Q: What chemical problem does this site on bacterial peptidyl-tRNA hydrolase pose for a nanobody?

A: The site is mostly helical and mixes small nonpolar residues with charged ones. A binder has to fit closely against alanine, valine and glycine, which offer little to grip, while accommodating the acidic and basic side chains around them. All structures and changes in binding discussed here are computed, with a model judging predicted interfaces, and none is measured.

Q: Here are the sequences, each numbered sequentially along its chain, with no antibody numbering scheme.

Target: MKQVIVIRRDLKMRRGKEIAQGAHASMAALLQGATFEADGSVRVAVDPEARAWLQGAFTKIAVKVNSEEELLAVRDRAVAAGIPHALIQDAGRTEFHGVPTYTALAVGPASTERIDPVTGDLSLY

Starting nanobody: QVQLQESGGGLVQAGGSLRLSCAGSGRISSIAISAWFRQAPGKEREFVSSIFDKTGITVYRDSVKGRFTIARDNAANAVYLQMNSLKPEDTAVYYCAAYIARRKLLYWGQGTQVTVSS

In silico complex, binder last:
Amino acid sequence: MKQVIVIRRDLKMRRGKEIAQGAHASMAALLQGATFEADGSVRVAVDPEARAWLQGAFTKIAVKVNSEEELLAVRDRAVAAGIPHALIQDAGRTEFHGVPTYTALAVGPASTERIDPVTGDLSLY
Amino acid sequence: QVQLQESGGGLVQAGGSLRLSCAGSGRISSIAISAWFRQAPGKEREFVSSIFDKTGITVYRDSVKGRFTIARDNAANAVYLQMNSLKPEDTAVYYCAAYIARRKLLYWGQGTQVTVSS
Repeated sequence: MKQVIVIRRDLKMRRGKEIAQGAHASMAALLQGATFEADGSVRVAVDPEARAWLQGAFTKIAVKVNSEEELLAVRDRAVAAGIPHALIQDAGRTEFHGVPTYTALAVGPASTERIDPVTGDLSLY
Repeated sequence: QVQLQESGGGLVQAGGSLRLSCAGSGRISSIAISAWFRQAPGKEREFVSSIFDKTGITVYRDSVKGRFTIARDNAANAVYLQMNSLKPEDTAVYYCAAYIARRKLLYWGQGTQVTVSS
């Protein structure tokens, strides 16, 4: 089981910004469907592969793309494959001159068999 | 121009079956991933099933697993969704989708209505 974090290297984000965008993507992939309970707890429904990932080594792999087009193509593969994913759009207030910008994507968690057709051709970051 | 056309939708009673078909048209298509989605009124579009062309690996939404079967016919350039033991909760517009690797694009059909009455 693994989660793959896809980063827009072409944006030349400061290192701290890149880490934050990747962290946002990783978290959003699990939490975007969360239910906030009245008792202060948060409930997240996860499939068996996501549960196995949470209970195991919690493996994350960072890869890069060099354009918005490439990032969106990976997102489209994840959509078609039915794999959990989260696409992050930054508001652009700190680094993109006020222009909302897609910066990162998380794919998975899921089995290597299901993820590799989606992200396996991408270069490690 | 690649276009996807769904067929096989309609009205069926609970417990019944339908088979949806999705056929591609246009230039030669090399589909890497075929999928079915659905959207009920007032709800977001949700994943139903997918099949990977090269490996044949299938994925199903939990609520349809064991009742629905996705299959691909490469000779016909078509994908099917066999829907058995239908429930009123399966009522939705069903969309086929195809990711074509050479074009790096996800294509959507127009949708076909499935209505399951009790």

How do they meet?

A: The target's Val79, Ala80, Ala81 and Gly82 lie against the nanobody's CDR1, CDR2 and framework. On one flank, CDR3 meets the target's Asp76 and Arg77; on the other, CDR2 reaches its Glu113, Arg114 and Pro117. Every substitution is in the nanobody, and each variant is made from and compared with the baseline, the best design so far.

Q: What does Leu106Thr in CDR3 do?

A: It is predicted to be severely damaging. Leu106 rests against the target's Asp76 and Val79, whereas the variant has no reliable modelled pose. Threonine is shorter and more polar, so it probably covers Val79 less well.

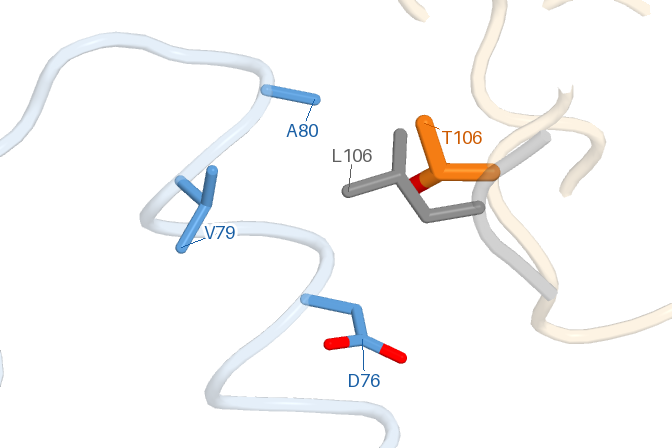
Leu106Thr beside the target's Asp76, Val79 and Ala80, with the old side chain in gray, the new one in orange and target residues in blue. Here and below, any dashes link polar atoms that lie close in one sampled model; a bond that most other predictions lack is treated as absent in the text.

Q: How about Ile33Tyr, Ala35Val and Phe52Leu together?

A: The combination is predicted to be highly damaging. In CDR1, Ile33 touches the target's Arg77, Ala80 and Ala81, and Ala35 touches Ala80; in CDR2, Phe52 covers Ala81 and Pro117. The variant cannot be placed with confidence. Larger CDR1 side chains may crowd the helix, or losing the phenyl ring may leave a gap, but these effects cannot be separated.

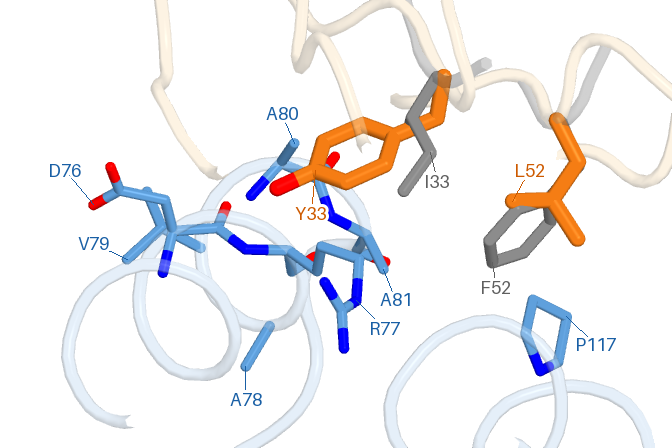
Ile33Tyr and Phe52Leu overlaid on the earlier pose, near the target's Arg77, Ala80, Ala81 and Pro117.

Q: And Ser50Tyr, Phe52Val and Ile57His, all in CDR2?

A: Heavy damage is predicted, with no dependable pose. In the baseline, Ser50 hydrogen-bonds to the backbone of the target's Ala81, Phe52 lies over Ala81 and Pro117, and Ile57 meets Glu113. Tyrosine may not fit where serine does, and valine covers less than phenylalanine, though no single substitution can be blamed.

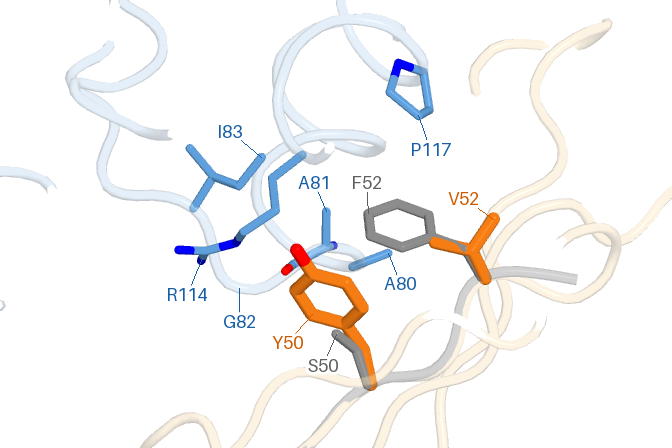
Ser50Tyr and Phe52Val superimposed on the earlier pose, with the target's Ala81, Gly82, Arg114 and Pro117.

Q: What happens with Tyr99Lys in CDR3?

A: This is predicted to be very damaging. Tyr99 lies along the target's Asp76 and Arg77 and hydrogen-bonds to Arg77, while the lysine variant finds no convincing placement. Lysine could in principle pair with Asp76, but it gives up the ring and brings positive charge near Arg77, either of which may be costly.

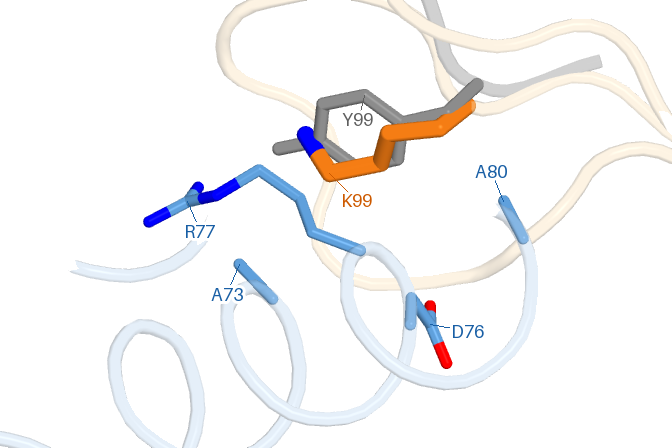
Tyr99Lys overlaid on the earlier pose, among the target's Ala73, Asp76, Arg77 and Ala80.

Q: What about Val59Leu in CDR2?

A: The substitution is predicted to be advantageous, and it enters the baseline. Valine contacts only the target's Arg114; leucine keeps that contact and also reaches Gly82. The longer nonpolar side chain probably fills space beside the glycine, which has no side chain to occupy it.

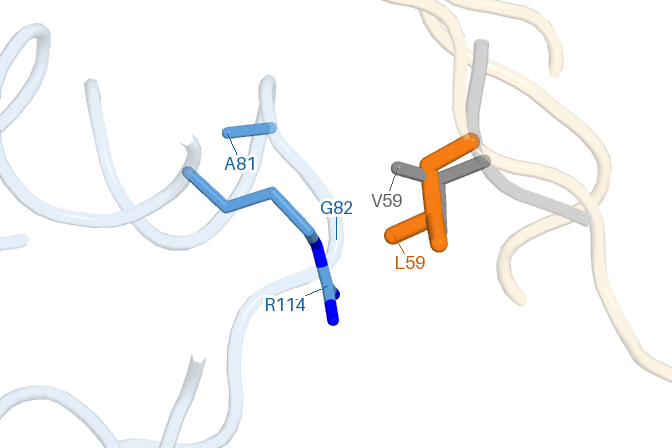
Val59Leu with the target's Ala81, Gly82 and Arg114.

Q: How does Ile57Lys fare?

A: It is predicted to be tolerated, with essentially no change, so the baseline keeps Ile57. Isoleucine rests against the target's Glu113, and lysine does the same while adding a salt bridge. One possible reason for the lack of gain is that charges at a protein surface already interact well with water.

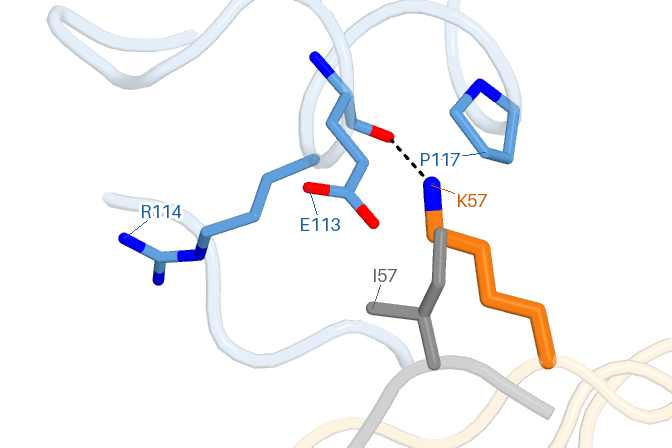
Ile57Lys near the target's Glu113, Arg114 and Pro117.

Q: What is the effect of Leu105Trp in CDR3?

A: The prediction is that it is severely damaging. Leu105 only grazes the target's Asp76, yet the tryptophan variant has no trustworthy pose. So slight a contact does not explain the loss; the bulky ring might disturb the shape of CDR3.

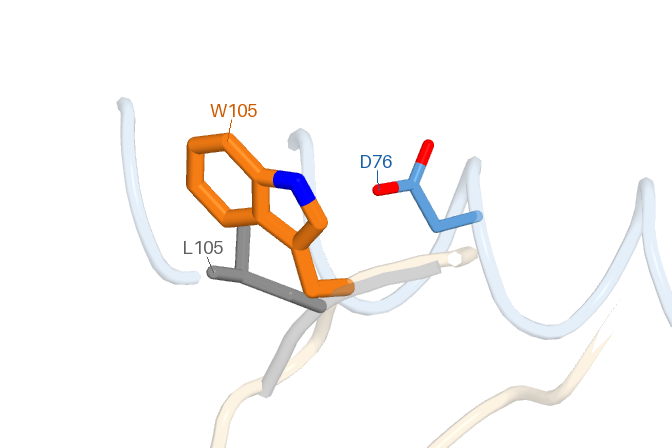
Leu105Trp superimposed on the earlier pose, beside the target's Asp76.

Q: Suppose Ile33Arg, Ile57Gln and Leu105Phe are combined?

A: Together they are predicted to be highly damaging, and the model cannot settle on a placement. The set alters Ile33's contact with the target's Arg77, Ala80 and Ala81, Ile57's with Glu113, and Leu105's faint one with Asp76. Arginine at 33 could be repelled by Arg77, and phenylalanine at 105 could behave like tryptophan, but neither is isolated here.

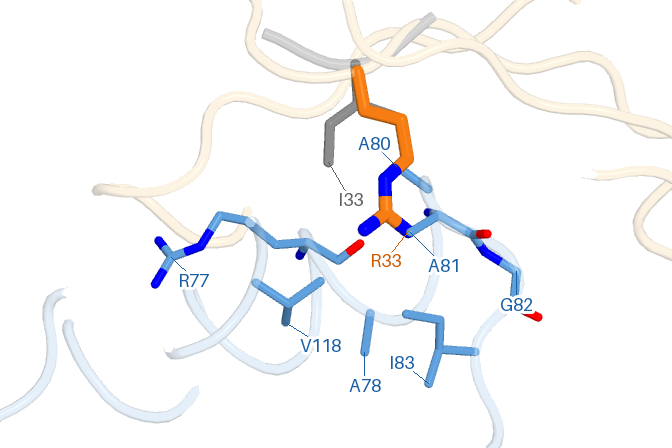
Ile33Arg overlaid on the earlier pose, with the target's Arg77, Ala80, Ala81 and Gly82.

Q: And Leu105Lys?

A: Lysine here is predicted to be advantageous and is carried forward. Like leucine, it only brushes the target's Asp76, but the backbone of the neighbouring Leu106 now hydrogen-bonds to that aspartate. The benefit may be indirect: a flexible, positively charged side chain could help the loop settle beside the acid, although no salt bridge appears.

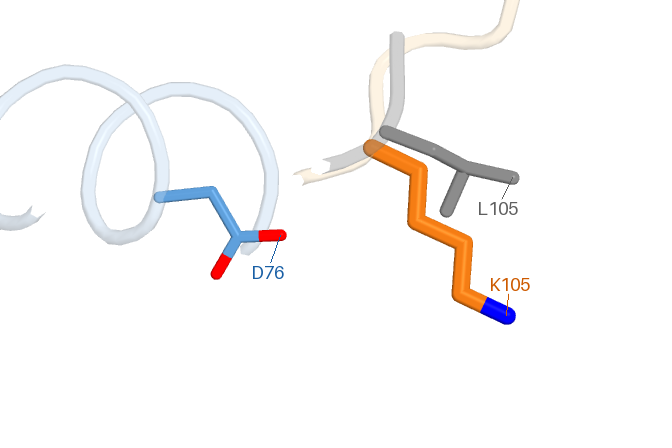
Leu105Lys next to the target's Asp76.

Q: What comes of Ile57Lys, Leu59Phe and Leu106Ile together?

A: The set is predicted to be advantageous, and all three join the baseline. Lys57 adds its salt bridge to the target's Glu113. Phe59 stays against Arg114 and exchanges Gly82 for Glu113. Ile106 preserves the backbone hydrogen bond to Asp76 and the contacts with Asp76 and Val79, and extends to Ala80.

Elsewhere, the nanobody's Lys104 meets the target's Glu69 and its framework Trp108 meets Val79, while Ile33 loses touch with Ala81. Broader packing may account for the gain, but no one substitution can take the credit.

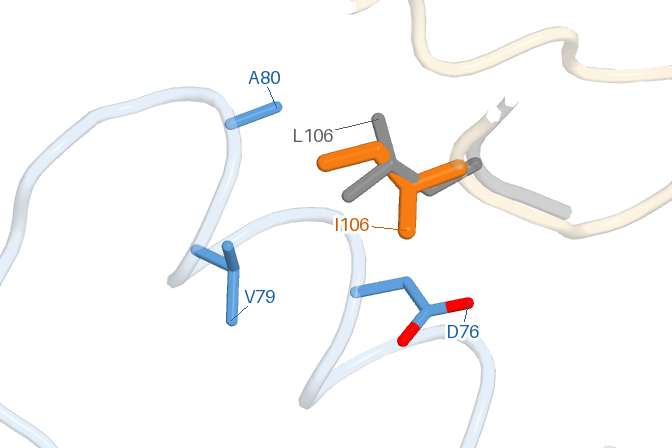
Leu106Ile with the target's Asp76, Val79 and Ala80.

Q: How about Tyr99Ile, Lys105Arg and Ile106Met in CDR3?

A: They are predicted to be very damaging as a group, leaving no credible pose. In the baseline, Tyr99 spans the target's Ala73, Asp76 and Arg77, Lys105 skims Asp76, and Ile106 covers Asp76, Val79 and Ala80. Losing the tyrosine's ring and hydrogen bond to Arg77 is a plausible cause, though the other substitutions may contribute.

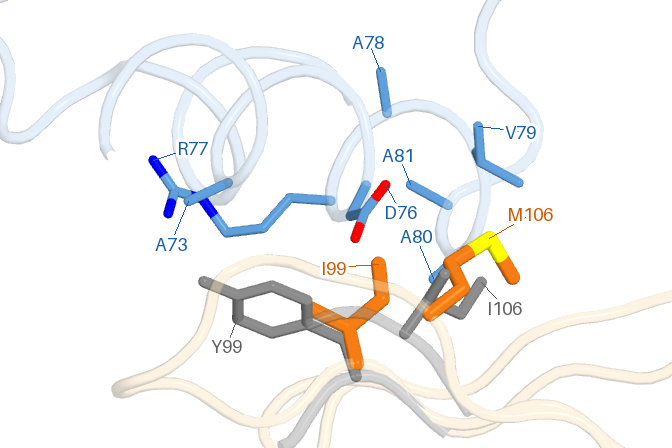
Tyr99Ile and Ile106Met overlaid on the earlier pose, along the target's Ala73, Asp76, Arg77, Val79 and Ala80.

Q: What about Phe52Tyr, Phe59Val and Lys105Ile?

A: Severe damage is predicted, and the placement becomes uncertain. The substitutions add a hydroxyl near the target's Ala81 and Pro117, shrink the side chain lying against Glu113 and Arg114, and remove the positive charge near Asp76. The latter two move away from residues adopted in improved variants, but the starting design has a pose with Val59 and a nonpolar residue at 105, so the cause is unclear.

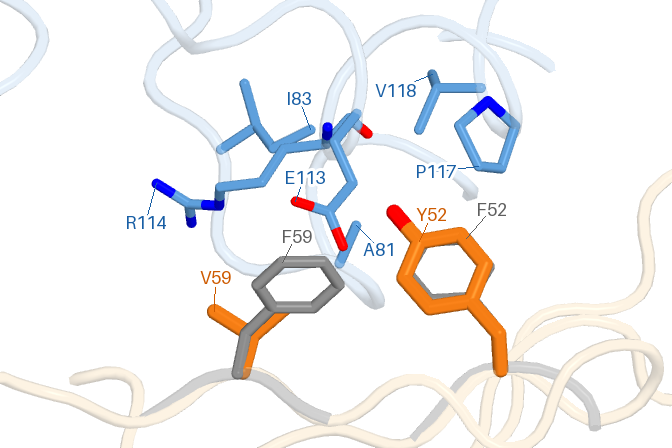
Phe52Tyr and Phe59Val superimposed on the earlier pose, near the target's Ala81, Glu113, Arg114 and Pro117.

Q: And Phe52Tyr alone?

A: By itself it is predicted to be tolerated, making no real difference, so Phe52 stays. Tyrosine retains the contacts with the target's Ala81 and Pro117, reaches Arg114 and hydrogen-bonds to its backbone; Ile33 also regains Ala81. The new bond may merely repay the cost of taking the hydroxyl out of water. The previous variant's loss therefore seems to involve position 59, position 105 or the combination.

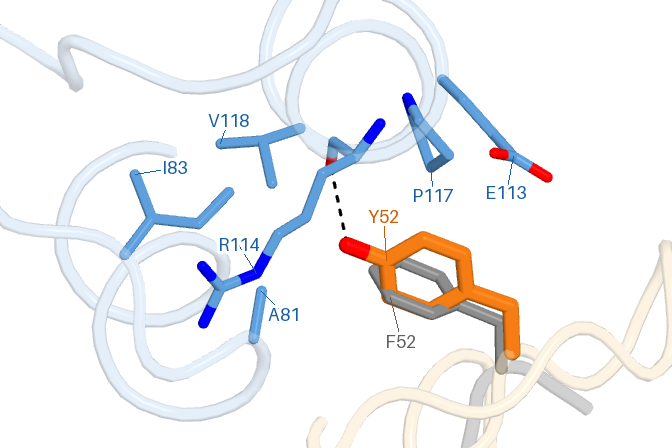
Phe52Tyr with the target's Ala81, Glu113, Arg114 and Pro117.

Q: What does Ile33Leu do?

A: It is predicted to be severely damaging. Ile33 sits against the target's Arg77 and Ala80, and with leucine no reliable pose emerges. The two are isomers of similar hydrophobicity, which points to shape: isoleucine branches nearer the backbone, perhaps suiting the helix surface or supporting CDR1.

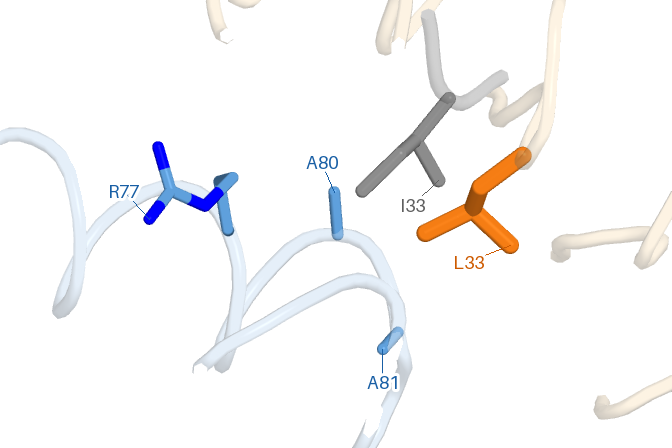
Ile33Leu overlaid on the earlier pose, beside the target's Arg77, Ala80 and Ala81.

Q: And Ile33Trp?

A: Tryptophan is also predicted to be highly damaging. The isoleucine's contacts with the target's Arg77 and Ala80 give way to an uncertain placement. The ring may be too large, but given the leucine result, a need for isoleucine's particular shape explains both better than size alone.

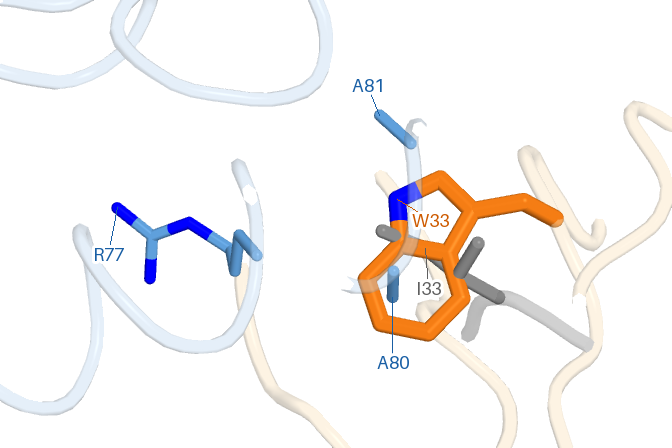
Ile33Trp superimposed on the earlier pose, with the target's Arg77, Ala80 and Ala81.

Q: How does Lys57Asn compare?

A: This is predicted to be tolerated, with about the same result, and Lys57 remains. Lysine's packing and salt bridge with the target's Glu113 are replaced by a hydrogen bond to the same residue. Together with the even exchange of isoleucine for lysine, that suggests the charge pair contributes little.

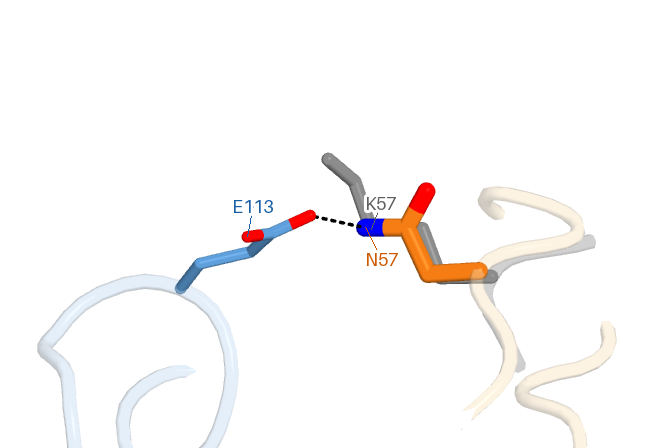
Lys57Asn beside the target's Glu113.

Q: What happens with Tyr99Arg?

A: The substitution is predicted to be very damaging. Tyr99 lies across the target's Ala73, Asp76 and Arg77 and hydrogen-bonds to Arg77, whereas the arginine variant has no dependable pose. Like lysine, arginine may be repelled by Arg77, and all the replacements tried here lack the aromatic ring, which may be the common difficulty.

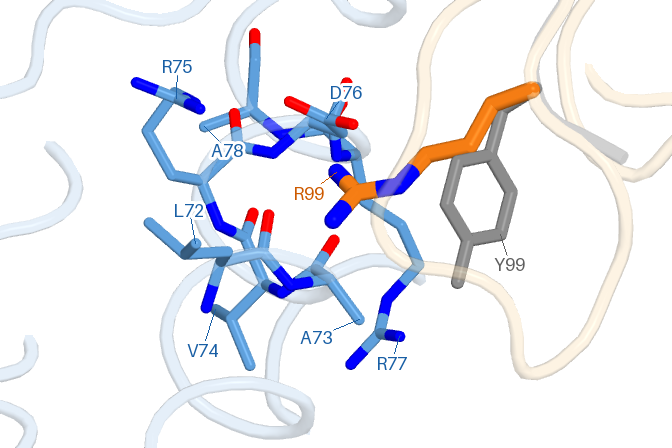
Tyr99Arg overlaid on the earlier pose, near the target's Ala73, Asp76 and Arg77.

Q: Which design is best overall?

A: It is the baseline carrying Ile57Lys, Val59Phe, Leu105Lys and Leu106Ile relative to the start. It is predicted to be far better than the starting nanobody, and its interface is modelled with confidence.

Final nanobody: QVQLQESGGGLVQAGGSLRLSCAGSGRISSIAISAWFRQAPGKEREFVSSIFDKTGKTFYRDSVKGRFTIARDNAANAVYLQMNSLKPEDTAVYYCAAYIARRKKIYWGQGTQVTVSS

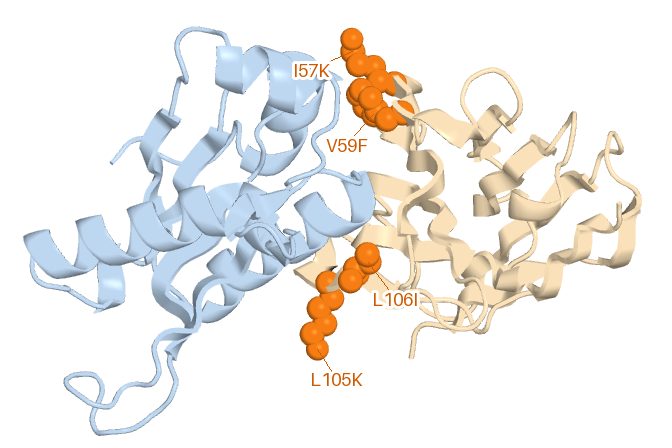
The whole final complex, with the target in pale blue, the nanobody in pale orange and side chains that differ from the start as orange spheres.

Q: What does this target want from a binder?

A: The predictions favor a close, largely nonpolar fit over the target's Val79 to Gly82, supplied by the nanobody's Ile33, Ala35, Phe37, Phe47, Ser50, Phe52, Ile106 and Trp108. Of these, positions 35 and 50 change only in combinations, and 37, 47 and 108 are untested. Position 33 favors isoleucine specifically, 106 takes leucine or isoleucine, and 52 accepts phenylalanine or tyrosine.

Toward the target's Asp76 and Arg77, they favor tyrosine at 99, lysine at 105 and a backbone hydrogen bond from 106. Toward Glu113 and Arg114, they favor a nonpolar side chain larger than valine at 59, while 57 accepts isoleucine, lysine or asparagine.

They weigh against leucine or bulky side chains at 33, positive charge at 99, tryptophan at 105 and threonine at 106. An extra salt bridge or hydrogen bond on the CDR2 flank is not enough by itself to improve predicted binding.